# Designing a minibinder for a heterokaryon incompatibility domain

Our target is a heterokaryon incompatibility domain-containing protein from the leotiomyceta fungi, and the sequence may represent just one domain of it. The site combines a helical surface with neighbouring loops.

Target sequence: MSFKYDTLDPNQRQIRLLSIHRSIVGRGPIHCSLHTVSLDDSPEFEAISYVWGTEDATEHIFLDGNAFYVKPNVAKALYQLRRKSRRRIVWVDTICINQCDIDERNTQVPLMATIYTTAD

Starting binder, 91 residues: RAWAAVVPIAGLHVVVVDRDGLYRVMVYERNPPPPAGAVLSRDPRVRVPLAAGQRVDVVFDVDADGRRVATVEYFDARGRLVERRTAREPQ

Co-folded model of the target and the binder:
């Protein structure tokens, strides 16, 4: 199976949030899941800040149980955020926005001011 | 306190974020994925180089009323200032 994005409803101000699963041993591959929320429901999450690299997306994580390729600096940020004792709920544009869907991107980018001001 | 704004300029969306003096600028082209450039900085003067020698500069400041502002400037591939926009934190 390959990863597939669910459709977002732009009329309900929906975004995706990434749950970074905990790793009790503190190592091993990154496992994450996505879920959809409305910004109108005051969700709790952190927005990830990272330096946008020019490198190809050659690192893989597991997203909803499927291999998903990310740039190395995104992978590094996820490893740095992961905890041993609990999951972290985050927003990151390269994963939470379907970058291959131009219409979704055009509706999600204007929400980013709200995303960054809502995030912890 | 975080403040953010999305600034449409020169066919781009420039997202500016000020989180307690940590500044993030992300530049998105409306049609092509992915983002054209991004910078994270403690310096309120941020330069985001883009493809083909283009550039977006952002200066974070505070106006006389205490409102956070971001001035966004787009420079073409020849280094000419083409467009300037200012975003202000709402009261």
């Amino acid at each position: 199976m390959s990863f597939k994005y669910d459709t977002l409803d732009p009329n309900q101000r929906q975004i995706r949030l990434l749950s970074i699963h905990r790793s009790i041993v503190g190592r091993g591959p990154i496992h994450c899941s996505l879920h959809t929320v409305s910004l109108d429901d005051s969700p709790e999450f952190e927005a990830i800040s990272y330096v946008w690299g020019t490198e190809d997306a050659t690192e893989h994580i597991f997203l909803d149980g499927n291999a998903f390729y990310v740039k190395p600096n995104v992978a590094k940020a996820l490893y740095q955020l992961r905890r041993k004792s609990r999951r972290r709920i985050v927003w990151v544009d390269t994963i939470c926005i379907n970058q291959c869907d131009i219409d979704e991107r055009n509706t999600q980018v204007p929400l980013m001011a709200t995303i960054y001001t809502t995030a912890d | 306190r975080a403040w953010a704004a999305v600034v449409p300029i020169a066919g781009l969306h420039v997202v500016v974020v000020d989180r307690d003096g940590l500044y993030r600028v992300m530049v998105y082209e409306r049609n092509p994925p992915p983002p054209a450039g991004a910078v994270l900085s403690r310096d309120p003067r941020v330069r985001v180089p883009l493809a083909a020698g283009q550039r977006v500069d952002v200066v974070f400041d505070v106006d006389a009323d205490g409102r956070r502002v971001a001035t966004v400037e787009y420079f073409d591939a020849r280094g000419r200032l083409v467009e300037r926009r200012t975003a202000r934190e709402p009261q």

The binder lays its strands against the target's V109, P110, M112, A113 and Y116. A proline-rich binder loop passes the target's R105 and W52, and the next strand reaches the target's S49.

All structures and binding changes here are computed, and none has been checked by experiment. Each round adds mutations to the best design so far, which we call the reference. Mutations always refer to the binder.

## The proline-rich loop and adjoining strands

Round 1 is P34E+P35R, and it is predicted to strengthen binding. The binder's P34 made a backbone hydrogen bond to the target's R105, whereas glutamate forms a salt bridge with it. Arginine 35 only grazes the target's W52, on which proline rested, but the binder's P33 gains packing against the target's I102 and N106. Charge pairing and a better-seated loop may both help. This becomes the reference.

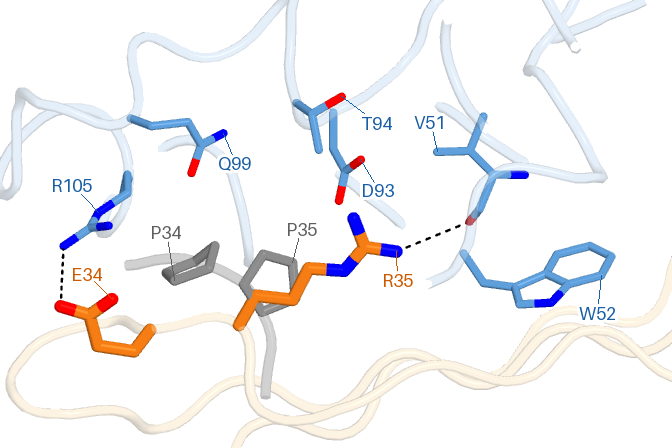
P34E+P35R near the target's W52, D93 and R105, with old side chains in gray, new ones in orange and target residues in blue. These views use one predicted model apiece and draw its polar contacts as dashes; the description keeps to bonds found in a majority of the models.

Round 2, V17F+A38V, scores far below the reference. Phenylalanine meets the target's Y116 as valine did, and valine 38 touches the target's W52 more fully than alanine. The binder's R19 loses its hydrogen bond to the Y116 backbone, but that hardly explains so large a drop. We discard the pair.

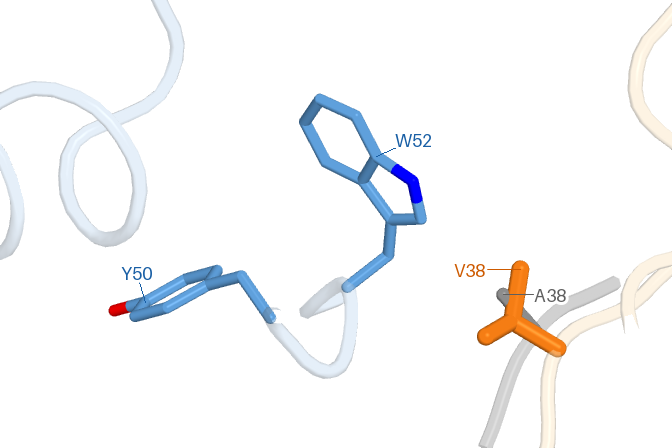
A38V beside the target's Y50 and W52.

With A4L+P33N in round 3, we expect a much weaker binder. In the reference, A4 sits against the target's A113, and P33 against the target's I102, R105 and N106. The variant cannot be placed reliably, so its contacts are unknown. Leucine may crowd a tight spot, or the loop may need proline's rigidity.

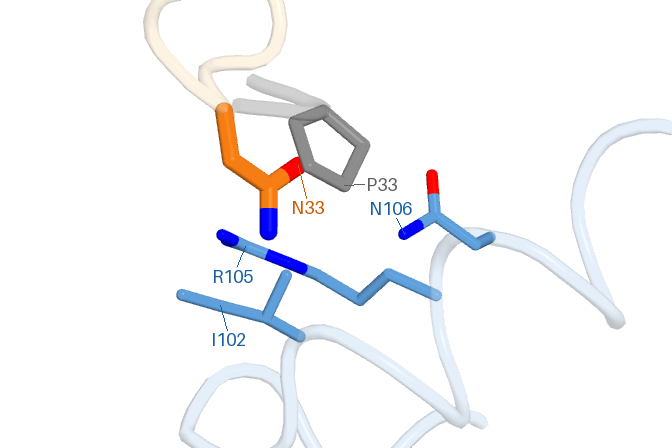
P33N laid onto the earlier design's pose, near the target's I102, R105 and N106.

Round 4 brings A5P+R78D, which is greatly inferior by the score. A5 only brushed the target's A113, and neither new residue holds a target contact. Yet the binder's M26 leaves the target's M112, and its P33 leaves I102 and N106. Proline lacks the backbone NH used in strand pairing, so a distorted sheet is one possible cause.

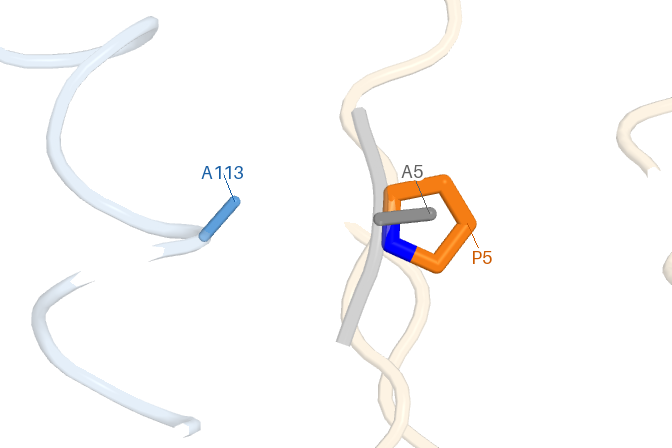
A5P near the target's A113.

In round 5, A4L+P33M is predicted to weaken binding sharply. Again there is no trustworthy pose, and we cannot tell whether methionine replaces proline's packing on the target's I102. Both this round and round 3 contain A4L and remove P33, so either change could be responsible. We keep the round 1 design.

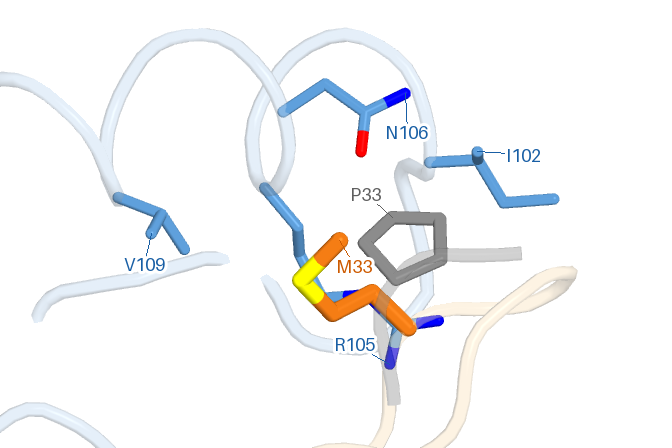
P33M with the target's I102, R105, N106 and V109.

## The central strands

Round 6, R19E+Y28N, scores below the reference. The binder's Y28 hydrogen-bonded to the target's D93 while covering V109 and M112, and the shorter asparagine does neither. Glutamate 19 gives up arginine's bond to the target's Y116 backbone, and the salt bridge from the binder's E34 disappears too. Losing tyrosine's double role plausibly contributes.

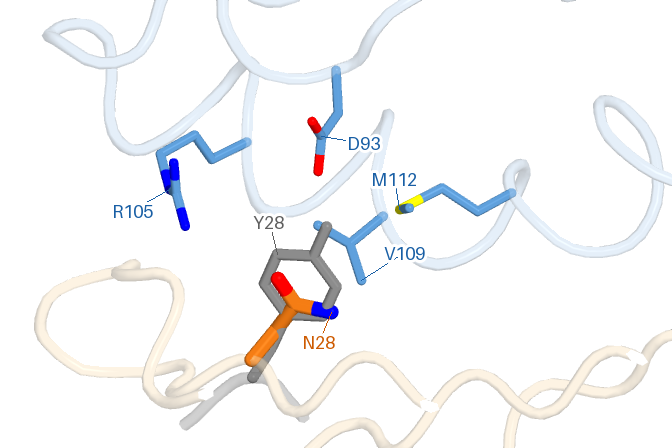
Y28N among the target's D93, R105, V109 and M112.

For round 7 we have R19I+R24Y, which scores about level with the reference. Isoleucine also forfeits the bond to the target's Y116. Tyrosine 24 preserves arginine's packing on the target's S49 and Y116, and trades a hydrogen bond to the I48 backbone for bonds to the Y50 backbone and W52. Gains and losses may cancel, and the reference stays.

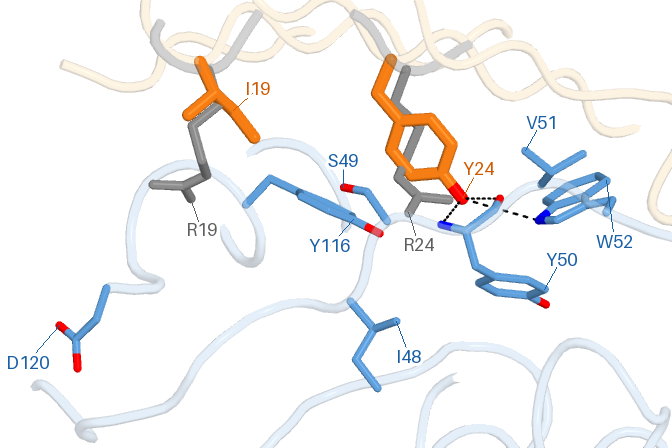
R19I+R24Y with the target's I48, S49, Y50, W52 and Y116.

Round 8 introduces H13Y+P32N, and the result is expected to be a stronger binder. Histidine touched the target's V109, and the larger tyrosine ring covers P110 as well. Asparagine 32 lightly approaches the target's R105, where proline had no stable contact, and the binder's A36 settles on the target's W52. Broader nonpolar contact may be the benefit, even though E34 loses its salt bridge. We adopt both mutations.

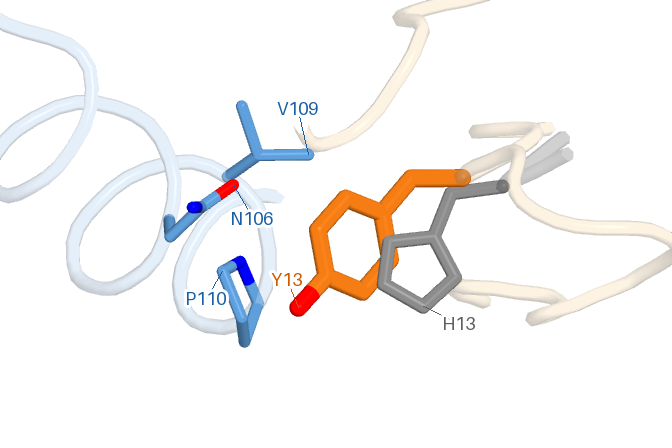
H13Y beside the target's N106, V109 and P110.

## Around the target's S49, Y50 and W52

N32Y+A38E, in round 9, is inferior by the score. Tyrosine 32 adds a backbone hydrogen bond to the target's R105, and glutamate lies on the target's W52 as alanine did. Meanwhile the binder's P33 stops packing on R105 and its A36 leaves W52. A carboxylate may be poorly suited to that aromatic surface. We leave this pair behind.

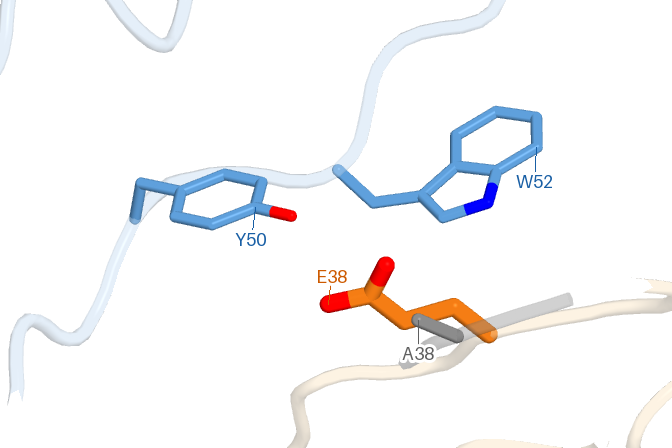
A38E next to the target's Y50 and W52.

Round 10 tests L12F+R24H, which scores above the reference. Position 12 has no lasting target contact before or after. Arginine 24 lay against the target's S49 and Y116, while histidine stays on S49 and hydrogen-bonds to it and to the Y50 backbone. The binder's R19 now bonds to the target's S49 and A47 backbone, and its N32 backbone to R105. The compact polar ring seems to suit this loop, though L12F could help indirectly. This is our new reference.

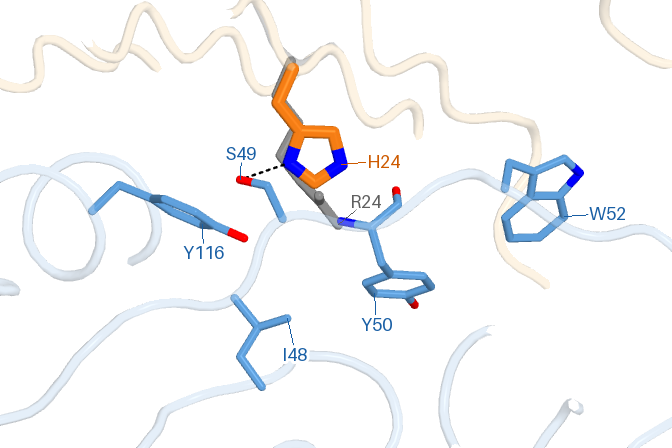
R24H with the target's S49, Y50 and Y116.

Round 11, E34I+L40F, is predicted to weaken binding. Position 34 remains peripheral, and phenylalanine touches the same target residues as leucine: S49, Y50 and V51. However, the binder's R19 swaps its A47 and S49 bonds for one to the target's Y116 backbone, and the binder's Y13 slips off P110. The extra bulk may shift the binder.

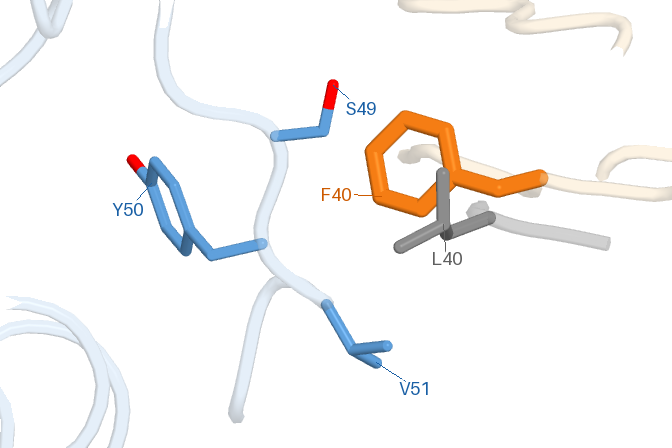
L40F against the target's S49, Y50 and V51.

In round 12, V6E+L40H scores far below the reference. Valine spanned the target's P110 and A113, but glutamate keeps only P110. Histidine 40 loses leucine's contact with the target's S49. The binder's R19 also loses its bonds to A47 and S49, and its H24 the bond to Y50. Polar groups in these two nonpolar seats are a likely cost.

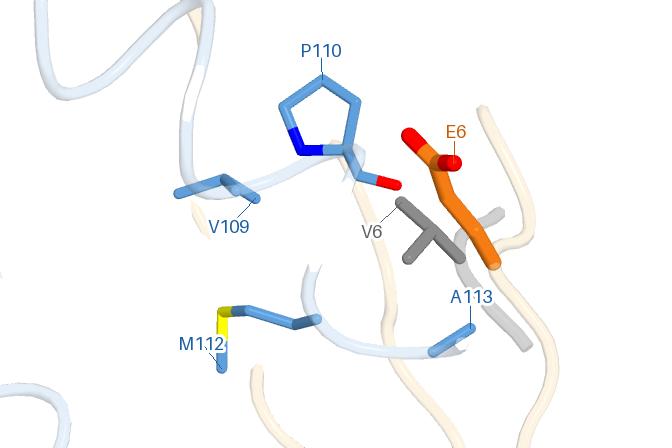
V6E near the target's V109, P110, M112 and A113.

Round 13 restores two starting residues with H24R+E34P, giving what we expect to be a weaker binder. Arginine bonds to the target's S49 and I48 backbone and packs on Y116, but lacks histidine's bond to Y50. The binder's R19 again turns from A47 and S49 toward Y116. Position 34 only skims the target's R105 either way, so the rearranged bonds may matter more.

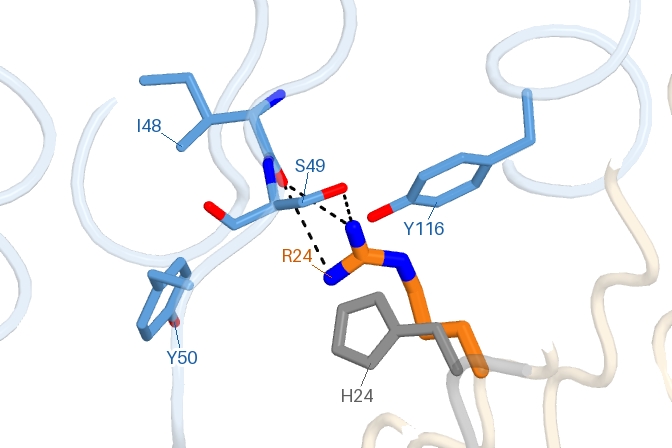
H24R with the target's I48, S49, Y50 and Y116.

Next, in round 14, H24F+P33R is inferior by the score. Phenylalanine exchanges histidine's hydrogen bonds for packing across the target's S49, Y50 and Y116. Arginine 33 loses proline's hold on the target's I102 and R105, and the binder's E29 loses its backbone bond to R105. The binder's R35 also ends up near the target's like-charged K71. An unsettled loop could account for this. The round 10 design remains our reference.

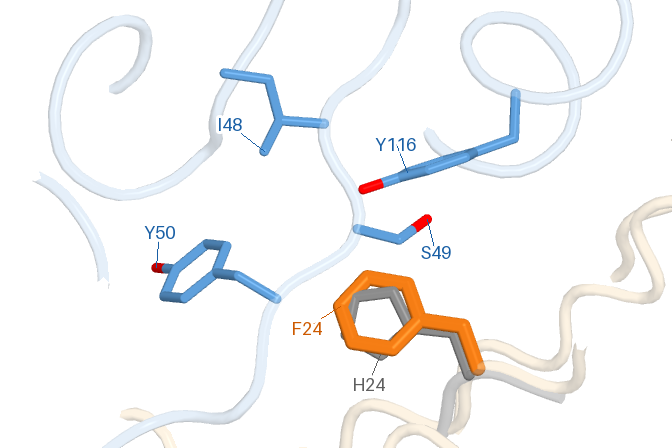
H24F among the target's I48, S49, Y50 and Y116.

## Between the target's helices and loops

Round 15 pairs Y28K+A38L and scores below the reference. Lysine keeps tyrosine's contact with the target's V109 and M112 and forms a salt bridge with D93, but brings a positive charge close to R105. Leucine 38 reaches the target's Y50 as well as W52, while the binder's R19 and H24 lose bonds to that loop. Repulsion or crowding may outweigh the new salt bridge.

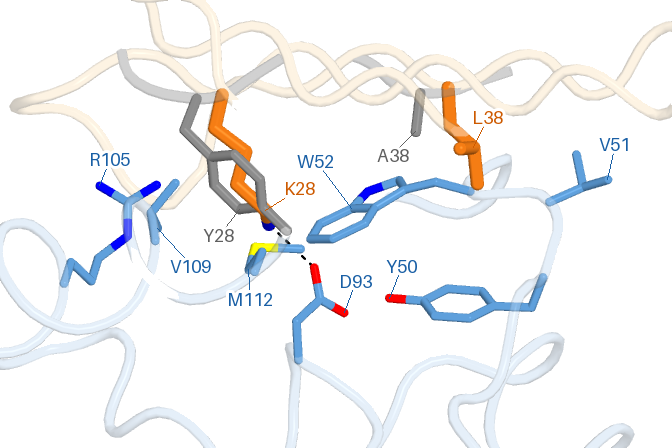
Y28K+A38L with the target's Y50, W52, D93, R105, V109 and M112.

H24A+N31M, in round 16, is predicted to weaken binding. Alanine scarcely reaches the target's S49 and has neither of histidine's bonds, and the binder's R35 loses its bond to the target's Y50. Methionine 31, like asparagine, merely brushes the target's I102. An underfilled position 24 is the simplest reading.

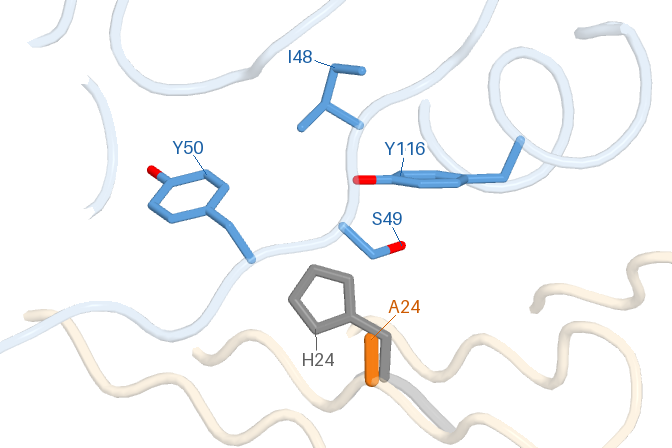
H24A near the target's S49, Y50 and Y116.

Round 17 makes R19M+L40V, and this design is expected to be a weaker binder. Methionine cannot replace arginine's hydrogen bonds to the target's A47 and S49. Valine, shorter than leucine, keeps the target's V51 but loses S49 and Y50, and the binder's H24 loses its Y50 bond. Both mutations thin the contact with one loop, so they may share the cost.

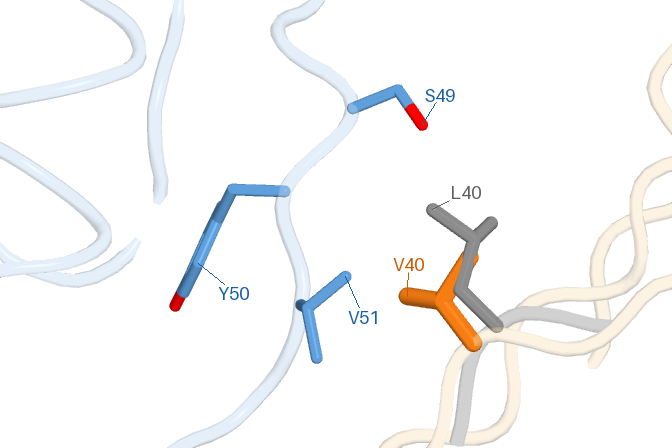
L40V beside the target's S49, Y50 and V51.

In round 18, Y13D+H24F leaves the score essentially unchanged. Aspartate keeps tyrosine's contact with the target's V109 but not P110. Phenylalanine again replaces histidine's hydrogen bonds with packing on the target's S49, Y50 and Y116. So neither Y13 nor H24 appears indispensable, and P33R becomes the likelier liability in round 14. We retain the reference.

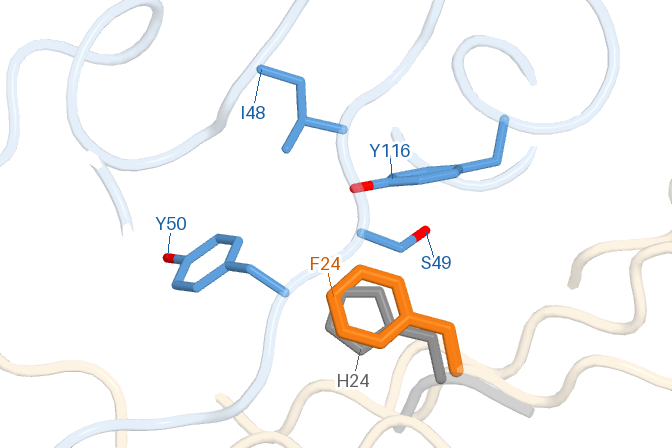
H24F, from the Y13D+H24F variant, with the target's S49, Y50 and Y116.

## The interface as a whole

The best design comes from round 10 and carries L12F+H13Y+R24H+P32N+P34E+P35R. It scores far above the start, and its interface is modelled with confidence.

Final binder: RAWAAVVPIAGFYVVVVDRDGLYHVMVYERNNPERAGAVLSRDPRVRVPLAAGQRVDVVFDVDADGRRVATVEYFDARGRLVERRTAREPQ

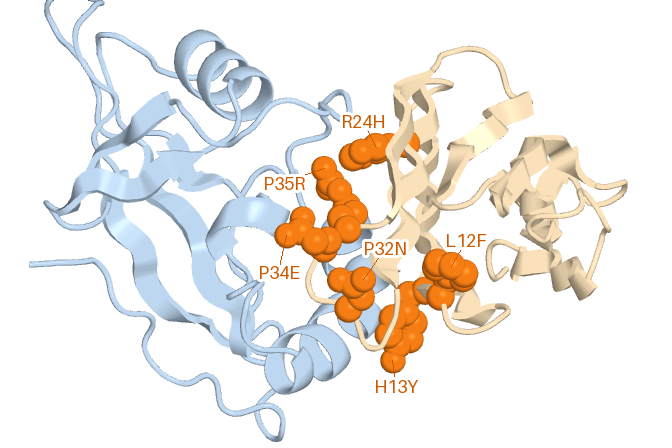
The final complex, with the target in pale blue, the binder in pale orange and the side chains that differ from the start as orange spheres.

So what does this target want? Mutations always come in pairs here, so preferences at single positions are inferences. On the target's helical surface from V109 to Y116, the predictions favor modest nonpolar side chains at the binder's A4, V6, V15, V17 and M26. They favor an uncharged tyrosine at 28, covering the target's V109 and M112 while bonding to D93. Tyrosine serves at 13, although aspartate can be tolerated.

Along the target's A47 to W52 loop, they favor a ring at binder position 24, with histidine supplying hydrogen bonds and tyrosine or phenylalanine as possible alternatives. Beside it go arginine at 19, which is sometimes replaceable, alanine at 38 and leucine at 40. In the binder's loop, they favor proline at 33 against the target's I102, with backbone bonds to R105. They also favor the E34 and R35 pair, although in the final model it is R35 that holds on, touching the target's Y50 and W52 and forming a salt bridge with D93.

The predictions argue against extra bulk at binder positions 4, 17 and 38, proline at 5, charge at 6 or 28, a tiny side chain at 24, and replacing P33 or L40.